Swapping residues in a nanobody against a Haemophilus aminotransferase

The target is a class IV aminotransferase from Haemophilus, possibly a single domain of it: MSQFPVFETIAILDGIPQNLAFHQARMDNAIEKLFKQTSVFNLAEIIQVPERYQNGLVRCRIDYNQQDYHIIFSVYQKREIKSYQAVYFDTLDYIFKYSNRENFDLIKIEKDEAIIIQNGKVTDCRVGNLLFLKNNIWYSPKDYLLKGTQLSYLLSQNKIKLVEIKIEDLHQYEKIMMINAMNPFDESRAISTQHITL

The starting nanobody, numbered sequentially along its chain: EVQLLESGGGLVQPGGSLRLSCAASGRTSSIYVSAWFRQAPGKERELVSEINFEGDTYYADSVKGRFTISRDNSKNTLYLQMNSLKPEDTAVYYCNALGLIGRDHYEYWGQGTLVTVSS

Predicted complex (target, then binder):
């Protein structure tokens, strides 16, 4: 196990950490479950945004264990996703945000991003949760692998609904969108499900 | 400590190219972000381009498609390839790095190298 087996990625927008309470909750849970200890870190206290990053969208990455952490920052350049590819991976275990990405490196795709299918059901992409639009309602797979902080936020606001999504039913949805801490819900990023390769 | 030394500036005609270099010495293993800034006369210093430890790059809109940031970790050297240069690219260009030692962040600056784009 690496010195820092888990991490958080936190968006810093114009110098302000976004959704910090959800990141704190996920960090606390990971420390309690993986290390059997009460979390001692307060993200609001340990995140000191450098002066040069007081404007724009900045990625804050925190690698941590039960006793220590490592925080770095960089300017974030958004990636455009124009296509998705279904990939079957029933044995993928990703219930914590592990720093070790070897399991994700096994996913080989020709499209921009993967849709991970487990036991015939849609779960996540490699970098976040998925949203699907049907009849003016945004749905997310209840079979997600990792409950993202943006997913948690949207659920808390009643903006999305969790539902089982089978791969054979994907054609019933009109649009797909990836979400994560750096890429919050934004309908302009949604693309037609016609760009999903099964 | 980290020391940064720029080179490669000079006078060039519009449409020309220059390659800036920034040699890093000292505790270079602490560096996790490297960047180029520039400052034109009478203007504020601005971020031109940044590259992080994972190799992700950022470019200001004014230079996208014309400038390329890269690094050679074996030489501890950061580069900025500047193509299709315009008079508005005239500035002092500064190498910059962010380092992490323990939990403390440190920012390092080079002395600057002048680029003049003039006919």

All structures and effects on binding here are computed, not measured.

Problem: What happens when the nanobody takes p.Asn52Glu in CDR2 and p.Asn96Asp in CDR3?

Solution: The pair is predicted to destabilize the complex severely, so the starting design remains the incumbent. Asn52 hydrogen-bonds to target Ser74, and Asn96 to target Arg52, but the candidate cannot be placed reliably. Replacing neutral amides with acids may crowd negative charge near the binder's Glu50, though neither swap is tested alone.

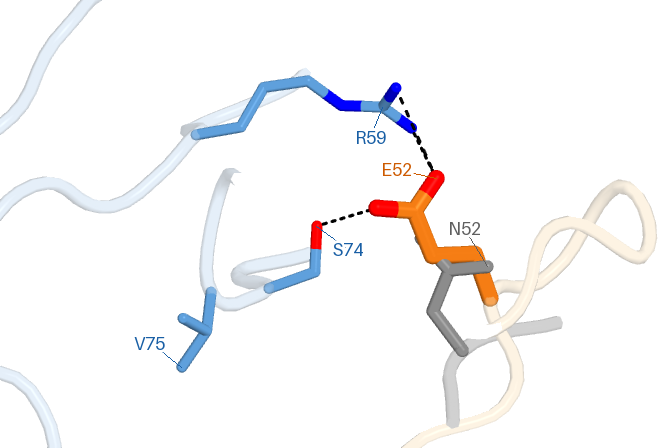
The p.Asn52Glu swap near target Arg59, Ser74 and Val75, with the old side chain gray, the new one orange and target residues blue. Here and below, any dashes link polar atoms that lie close in one sampled model; the text counts only contacts that most of the models share.

Problem: How does p.Phe53Trp in CDR2 fare?

Solution: This candidate is predicted to bind better and becomes the incumbent. Phenylalanine rests on target Ile72, whereas tryptophan also reaches Arg59, Arg61, Phe73 and Ser74. The broader ring probably covers more of these target strands, and aromatic faces pair well with arginine side chains.

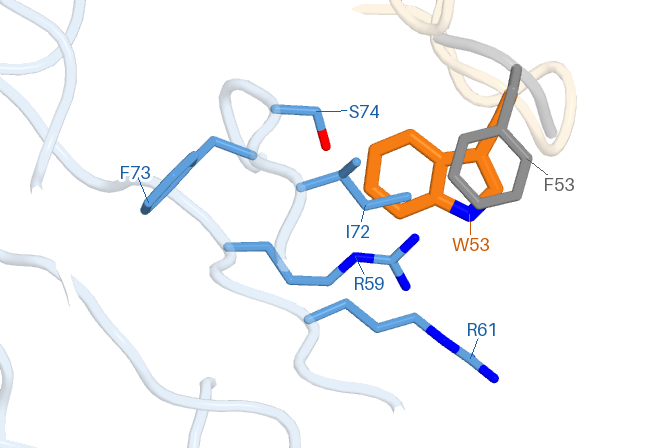
The p.Phe53Trp swap with target Arg59, Arg61, Ile72, Phe73 and Ser74.

Problem: What does p.Thr57Ile do in CDR2?

Solution: It is predicted to be tolerated without benefit, and the incumbent stays. Either side chain only grazes target Gln77, so the added hydrophobic surface seems to have little to cover. Elsewhere, binder Arg103 gains a hydrogen bond to target Tyr69.

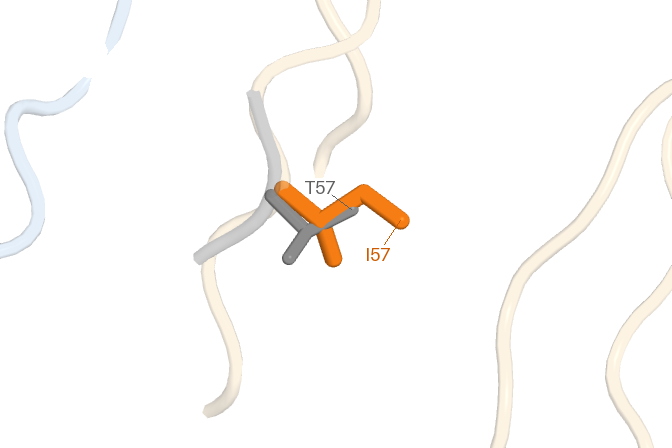
The p.Thr57Ile swap, with no target residue near enough to draw.

Problem: What follows from p.Tyr32Trp in CDR1?

Solution: Predicted binding is much worse, and the swap is dropped. Tyr32 lies against target Ile72 and Phe73, while the tryptophan candidate has no dependable placement. The site may need something particular to tyrosine that another aromatic ring cannot supply.

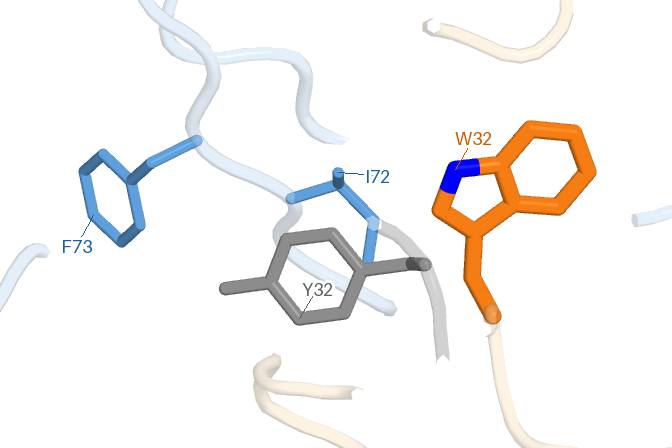
The p.Tyr32Trp swap beside target Ile72 and Phe73.

Problem: How do p.Asn52Ser and p.Tyr58Trp in CDR2 combine with p.Leu98Ala in CDR3?

Solution: The complex is predicted to be about as stable as before, so the incumbent stands. Ser52 hydrogen-bonds to target Arg59 in place of asparagine's partner, Ser74. Trp58 covers target Val75 and Gln77 as tyrosine does, and the short Ala98 gives up leucine's contact with target Arg52 and Tyr53. These changes may be individually minor or may offset one another.

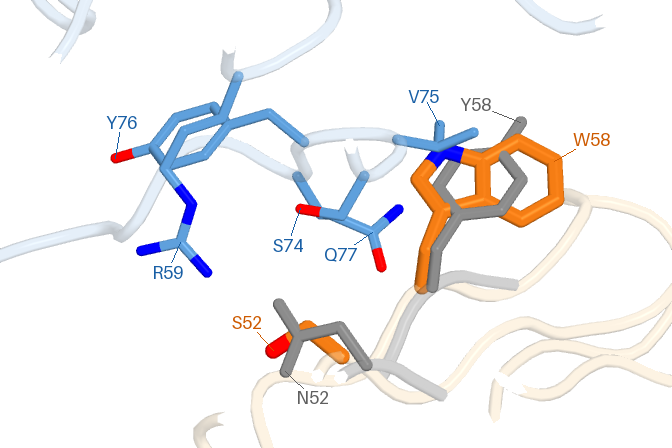
The p.Tyr58Trp and p.Asn52Ser swaps with target Arg59, Ser74, Val75, Tyr76 and Gln77.

Problem: What comes of p.Tyr32Ala, p.Glu50Trp and p.His105Trp, one in each CDR?

Solution: Together they are predicted to be highly damaging and are discarded. In the incumbent, Tyr32 covers target Ile72 and Phe73, and His105 touches target Phe73 and hydrogen-bonds to the Ile71 backbone. Glu50 forms a salt bridge with target Arg52 and hydrogen bonds with Tyr53 and the Val75 backbone, a network tryptophan is unlikely to reproduce. The candidate's position is uncertain, and no single swap can be blamed.

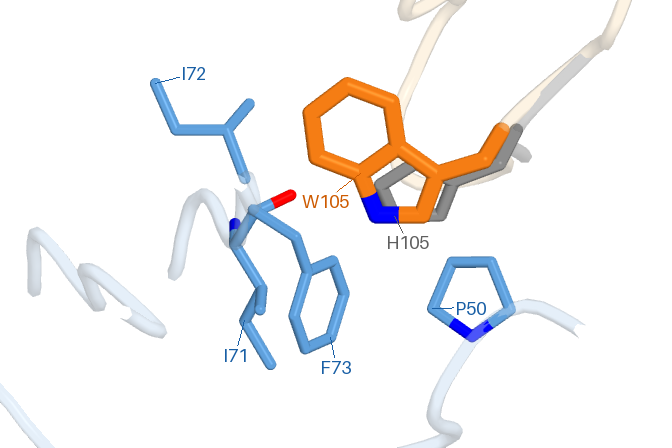
The p.His105Trp swap, overlaid on the earlier pose, with target Pro50, Ile71, Ile72 and Phe73.

Problem: What is the effect of p.Trp53Ser with p.Asp56Ser in CDR2?

Solution: The candidate is predicted to bind worse and is set aside. Ser53 merely brushes target Ile72 where tryptophan spreads across the strands, and Ser56 loses aspartate's salt bridge to target Arg59. Lost surface and lost charge pairing could each contribute.

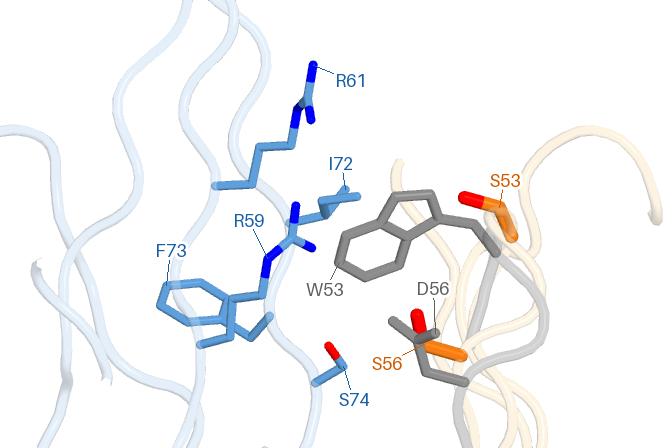
The p.Trp53Ser and p.Asp56Ser swaps with target Arg59, Arg61, Ile72, Phe73 and Ser74.

Problem: How does the nanobody respond to p.Tyr58Ser in CDR2 and p.Arg103Leu in CDR3?

Solution: These swaps are predicted to destabilize the complex greatly, and neither is kept. Ser58 no longer holds target Val75 and Gln77. Arg103 pairs with target Asp68 and leans on Tyr69, but Leu103 lands on another patch, including target Phe22, Arg26 and Lys147. Binder Glu54 and Asp56 lose salt bridges to target Arg61 and Arg59 respectively, and Leu98 leaves target Arg52, suggesting that the whole nanobody shifts.

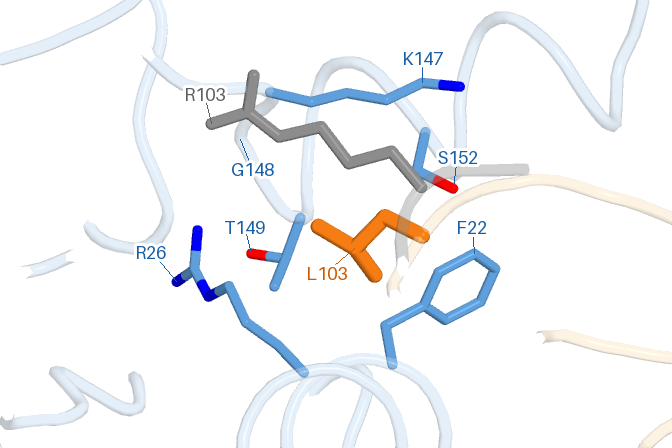
The p.Arg103Leu swap, with the old binder overlaid on the new pose, near target Phe22, Arg26, Lys147, Gly148, Thr149 and Ser152.

Problem: What does p.Tyr58Trp do alone?

Solution: It is predicted to be neutral, leaving the incumbent in place. Either ring lies on target Val75 and Gln77, so extra size apparently adds little by itself.

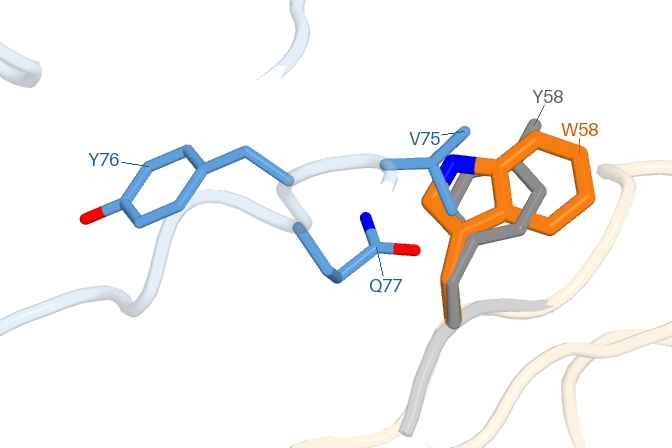
The p.Tyr58Trp swap with target Val75, Tyr76 and Gln77.

Problem: What about p.Tyr58Gln with neighboring p.Tyr59Ser?

Solution: This pair is predicted to be very damaging and is not adopted. Gln58 still meets target Val75 and Gln77, but the hydrogen bond from the backbone of binder residue 59 to Gln77 disappears. Serine has the same backbone, so the lost rings may have helped position this stretch, although their roles cannot be separated.

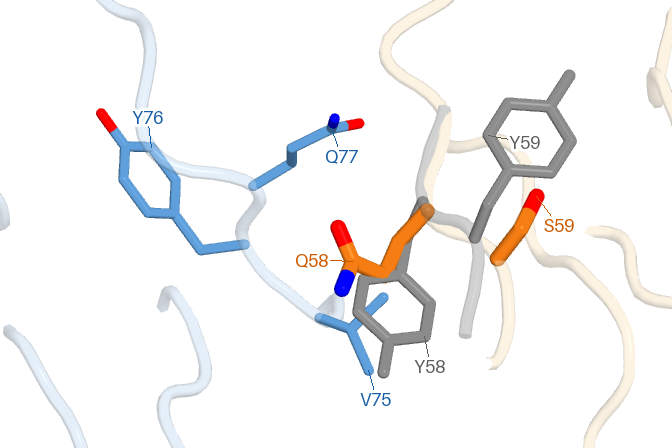
The p.Tyr58Gln and p.Tyr59Ser swaps with target Val75, Tyr76 and Gln77.

Problem: How does a candidate with p.Ser30Gly in CDR1, p.Tyr58Trp in CDR2 and p.Leu98Ile in CDR3 compare?

Solution: The combination is predicted to stabilize the complex, and all three swaps enter the incumbent. Trp58 now reaches target Tyr76 as well as Val75 and Gln77. Ile98 keeps leucine's contacts with target Arg52 and Tyr53, and position 30 has no lasting contact before or after. Since Trp58 alone is neutral, the gain appears to need at least one companion swap, perhaps through a change in loop shape.

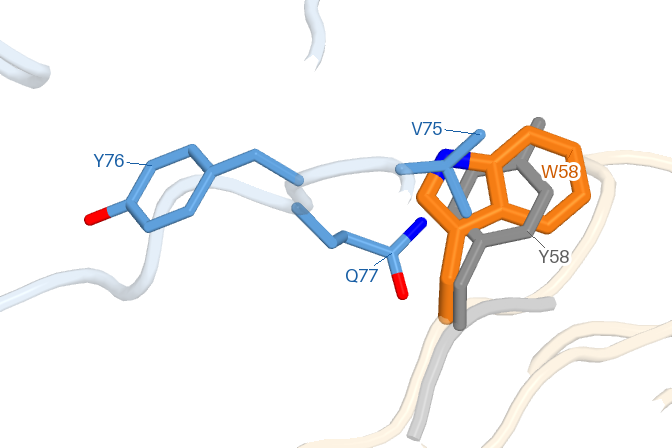
The p.Tyr58Trp swap beside target Val75, Tyr76 and Gln77.

Problem: What results from p.Asp104Ile and p.Glu107Gln in CDR3?

Solution: They are predicted to be advantageous, and this candidate takes over as incumbent. Gln107 hydrogen-bonds to and lies against target Arg52, replacing glutamate's salt bridge, while position 104 makes no persistent contact in either form. Binder Ile98 loses touch with target Tyr53, and His105 loses its hydrogen bond to the target's Ile71 backbone. The contacts do not readily explain the gain, which could come from either swap.

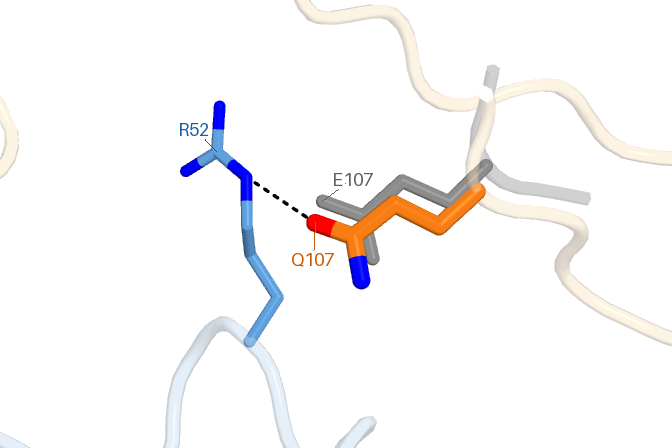
The p.Glu107Gln swap with target Arg52.

Problem: Where do p.Tyr32Leu in CDR1 and p.Arg103Ser in CDR3 lead?

Solution: Much worse binding is predicted, so the incumbent is unchanged. The swaps remove the ring lying on target Ile72 and Phe73, along with the arginine that forms a salt bridge to target Asp68 and a hydrogen bond to Tyr69. No credible arrangement emerges, and either loss might be responsible.

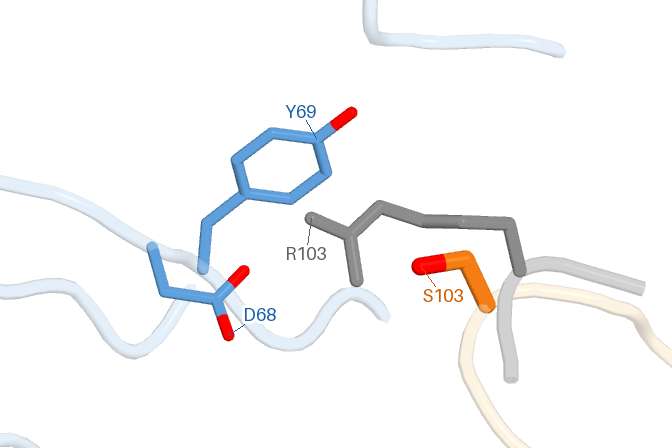
The p.Arg103Ser swap, overlaid on the earlier pose, with target Asp68 and Tyr69.

Problem: How do p.Asp56Asn in CDR2 and p.Leu100Ile in CDR3 perform?

Solution: They are predicted to destabilize the complex sharply and are left behind. Asparagine lacks the charge with which Asp56 pairs with target Arg59, and isoleucine branches closer to the backbone than the leucine resting on target His70. Either difference could matter, but the candidate's placement is too uncertain to tell.

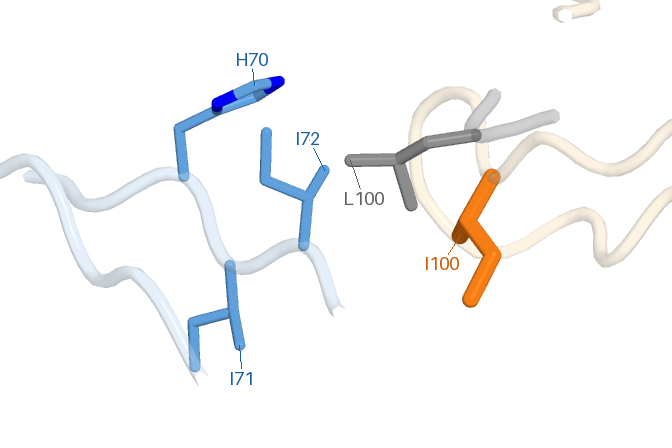
The p.Leu100Ile swap, overlaid on the earlier pose, with target His70, Ile71 and Ile72.

Problem: What happens with p.Glu50Gly, p.Glu54Tyr and p.Tyr59Ser in and around CDR2?

Solution: The set is predicted to be severely damaging, and the incumbent holds. It removes Glu50's network around target Arg52 and Glu54's salt bridges to target Arg59 and Arg61, and alters the residue whose backbone bonds to target Gln77. The candidate finds no reliable position. Losing acids opposite arginines is a plausible cause, though not an isolated one.

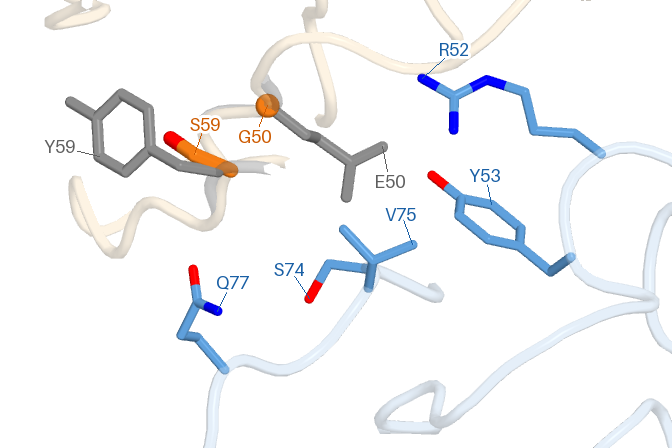
The p.Glu50Gly and p.Tyr59Ser swaps, overlaid on the earlier pose, with target Arg52, Tyr53, Ser74, Val75 and Gln77.

Problem: What is the outcome of p.Tyr32Phe in CDR1?

Solution: This candidate is predicted to bind far worse and is not retained. Phenylalanine keeps the ring that meets target Ile72 and Phe73, yet no trustworthy complex results. The missing hydroxyl may matter, which would fit every replacement tried here, but tyrosine shows no hydrogen bond to the target that would explain it.

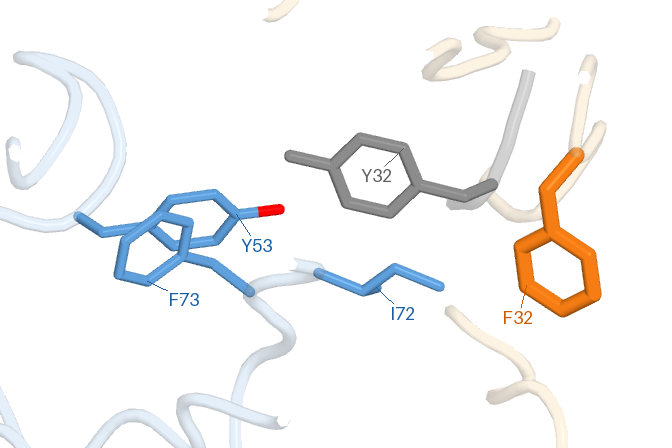
The p.Tyr32Phe swap with target Tyr53, Ile72 and Phe73.

The best design overall carries p.Ser30Gly, p.Phe53Trp, p.Tyr58Trp, p.Leu98Ile, p.Asp104Ile and p.Glu107Gln. It has a confidently modelled interface and is predicted to bind far better than the start.

Its sequence is: EVQLLESGGGLVQPGGSLRLSCAASGRTSGIYVSAWFRQAPGKERELVSEINWEGDTWYADSVKGRFTISRDNSKNTLYLQMNSLKPEDTAVYYCNAIGLIGRIHYQYWGQGTLVTVSS

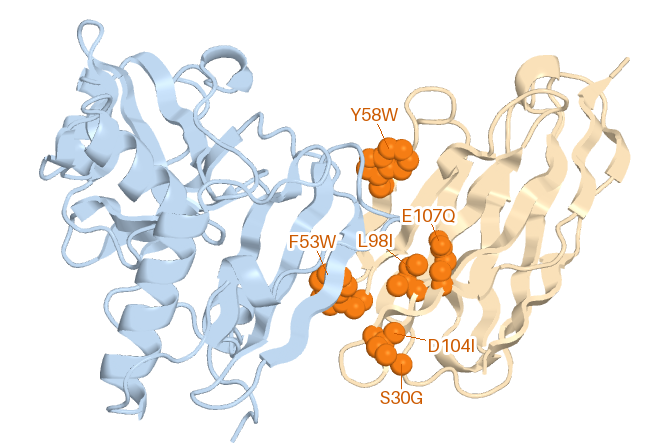
The final complex, with the target pale blue, the binder pale orange and side chains that differ from the start as orange spheres.

The predictions favor aromatic cover along the target stretch from Ile72 to Gln77. The clearest preferences, each tested alone, are tyrosine at binder position 32 and tryptophan at 53. Position 58 accepts tyrosine or tryptophan over target Val75 and Gln77, with Tyr59 retained beside it.

Around those rings, the favored designs match the target's charges. Binder Glu50 faces target Arg52, Glu54 and Asp56 face the target's Arg59 and Arg61 patch, and Arg103 faces target Asp68. Binder Leu100 supplies nonpolar contact with target His70. The evidence for these positions comes from combined swaps, so it is less certain.

More acid is not automatically favored: neutral Asn96 and Gln107 serve beside target Arg52. The predictions argue against replacing binder Tyr32, even with phenylalanine, against adding acids at 52 and 96 together, and against combinations that strip the rings from 53, 58 or 59 or the charges from 50, 54, 56 or 103.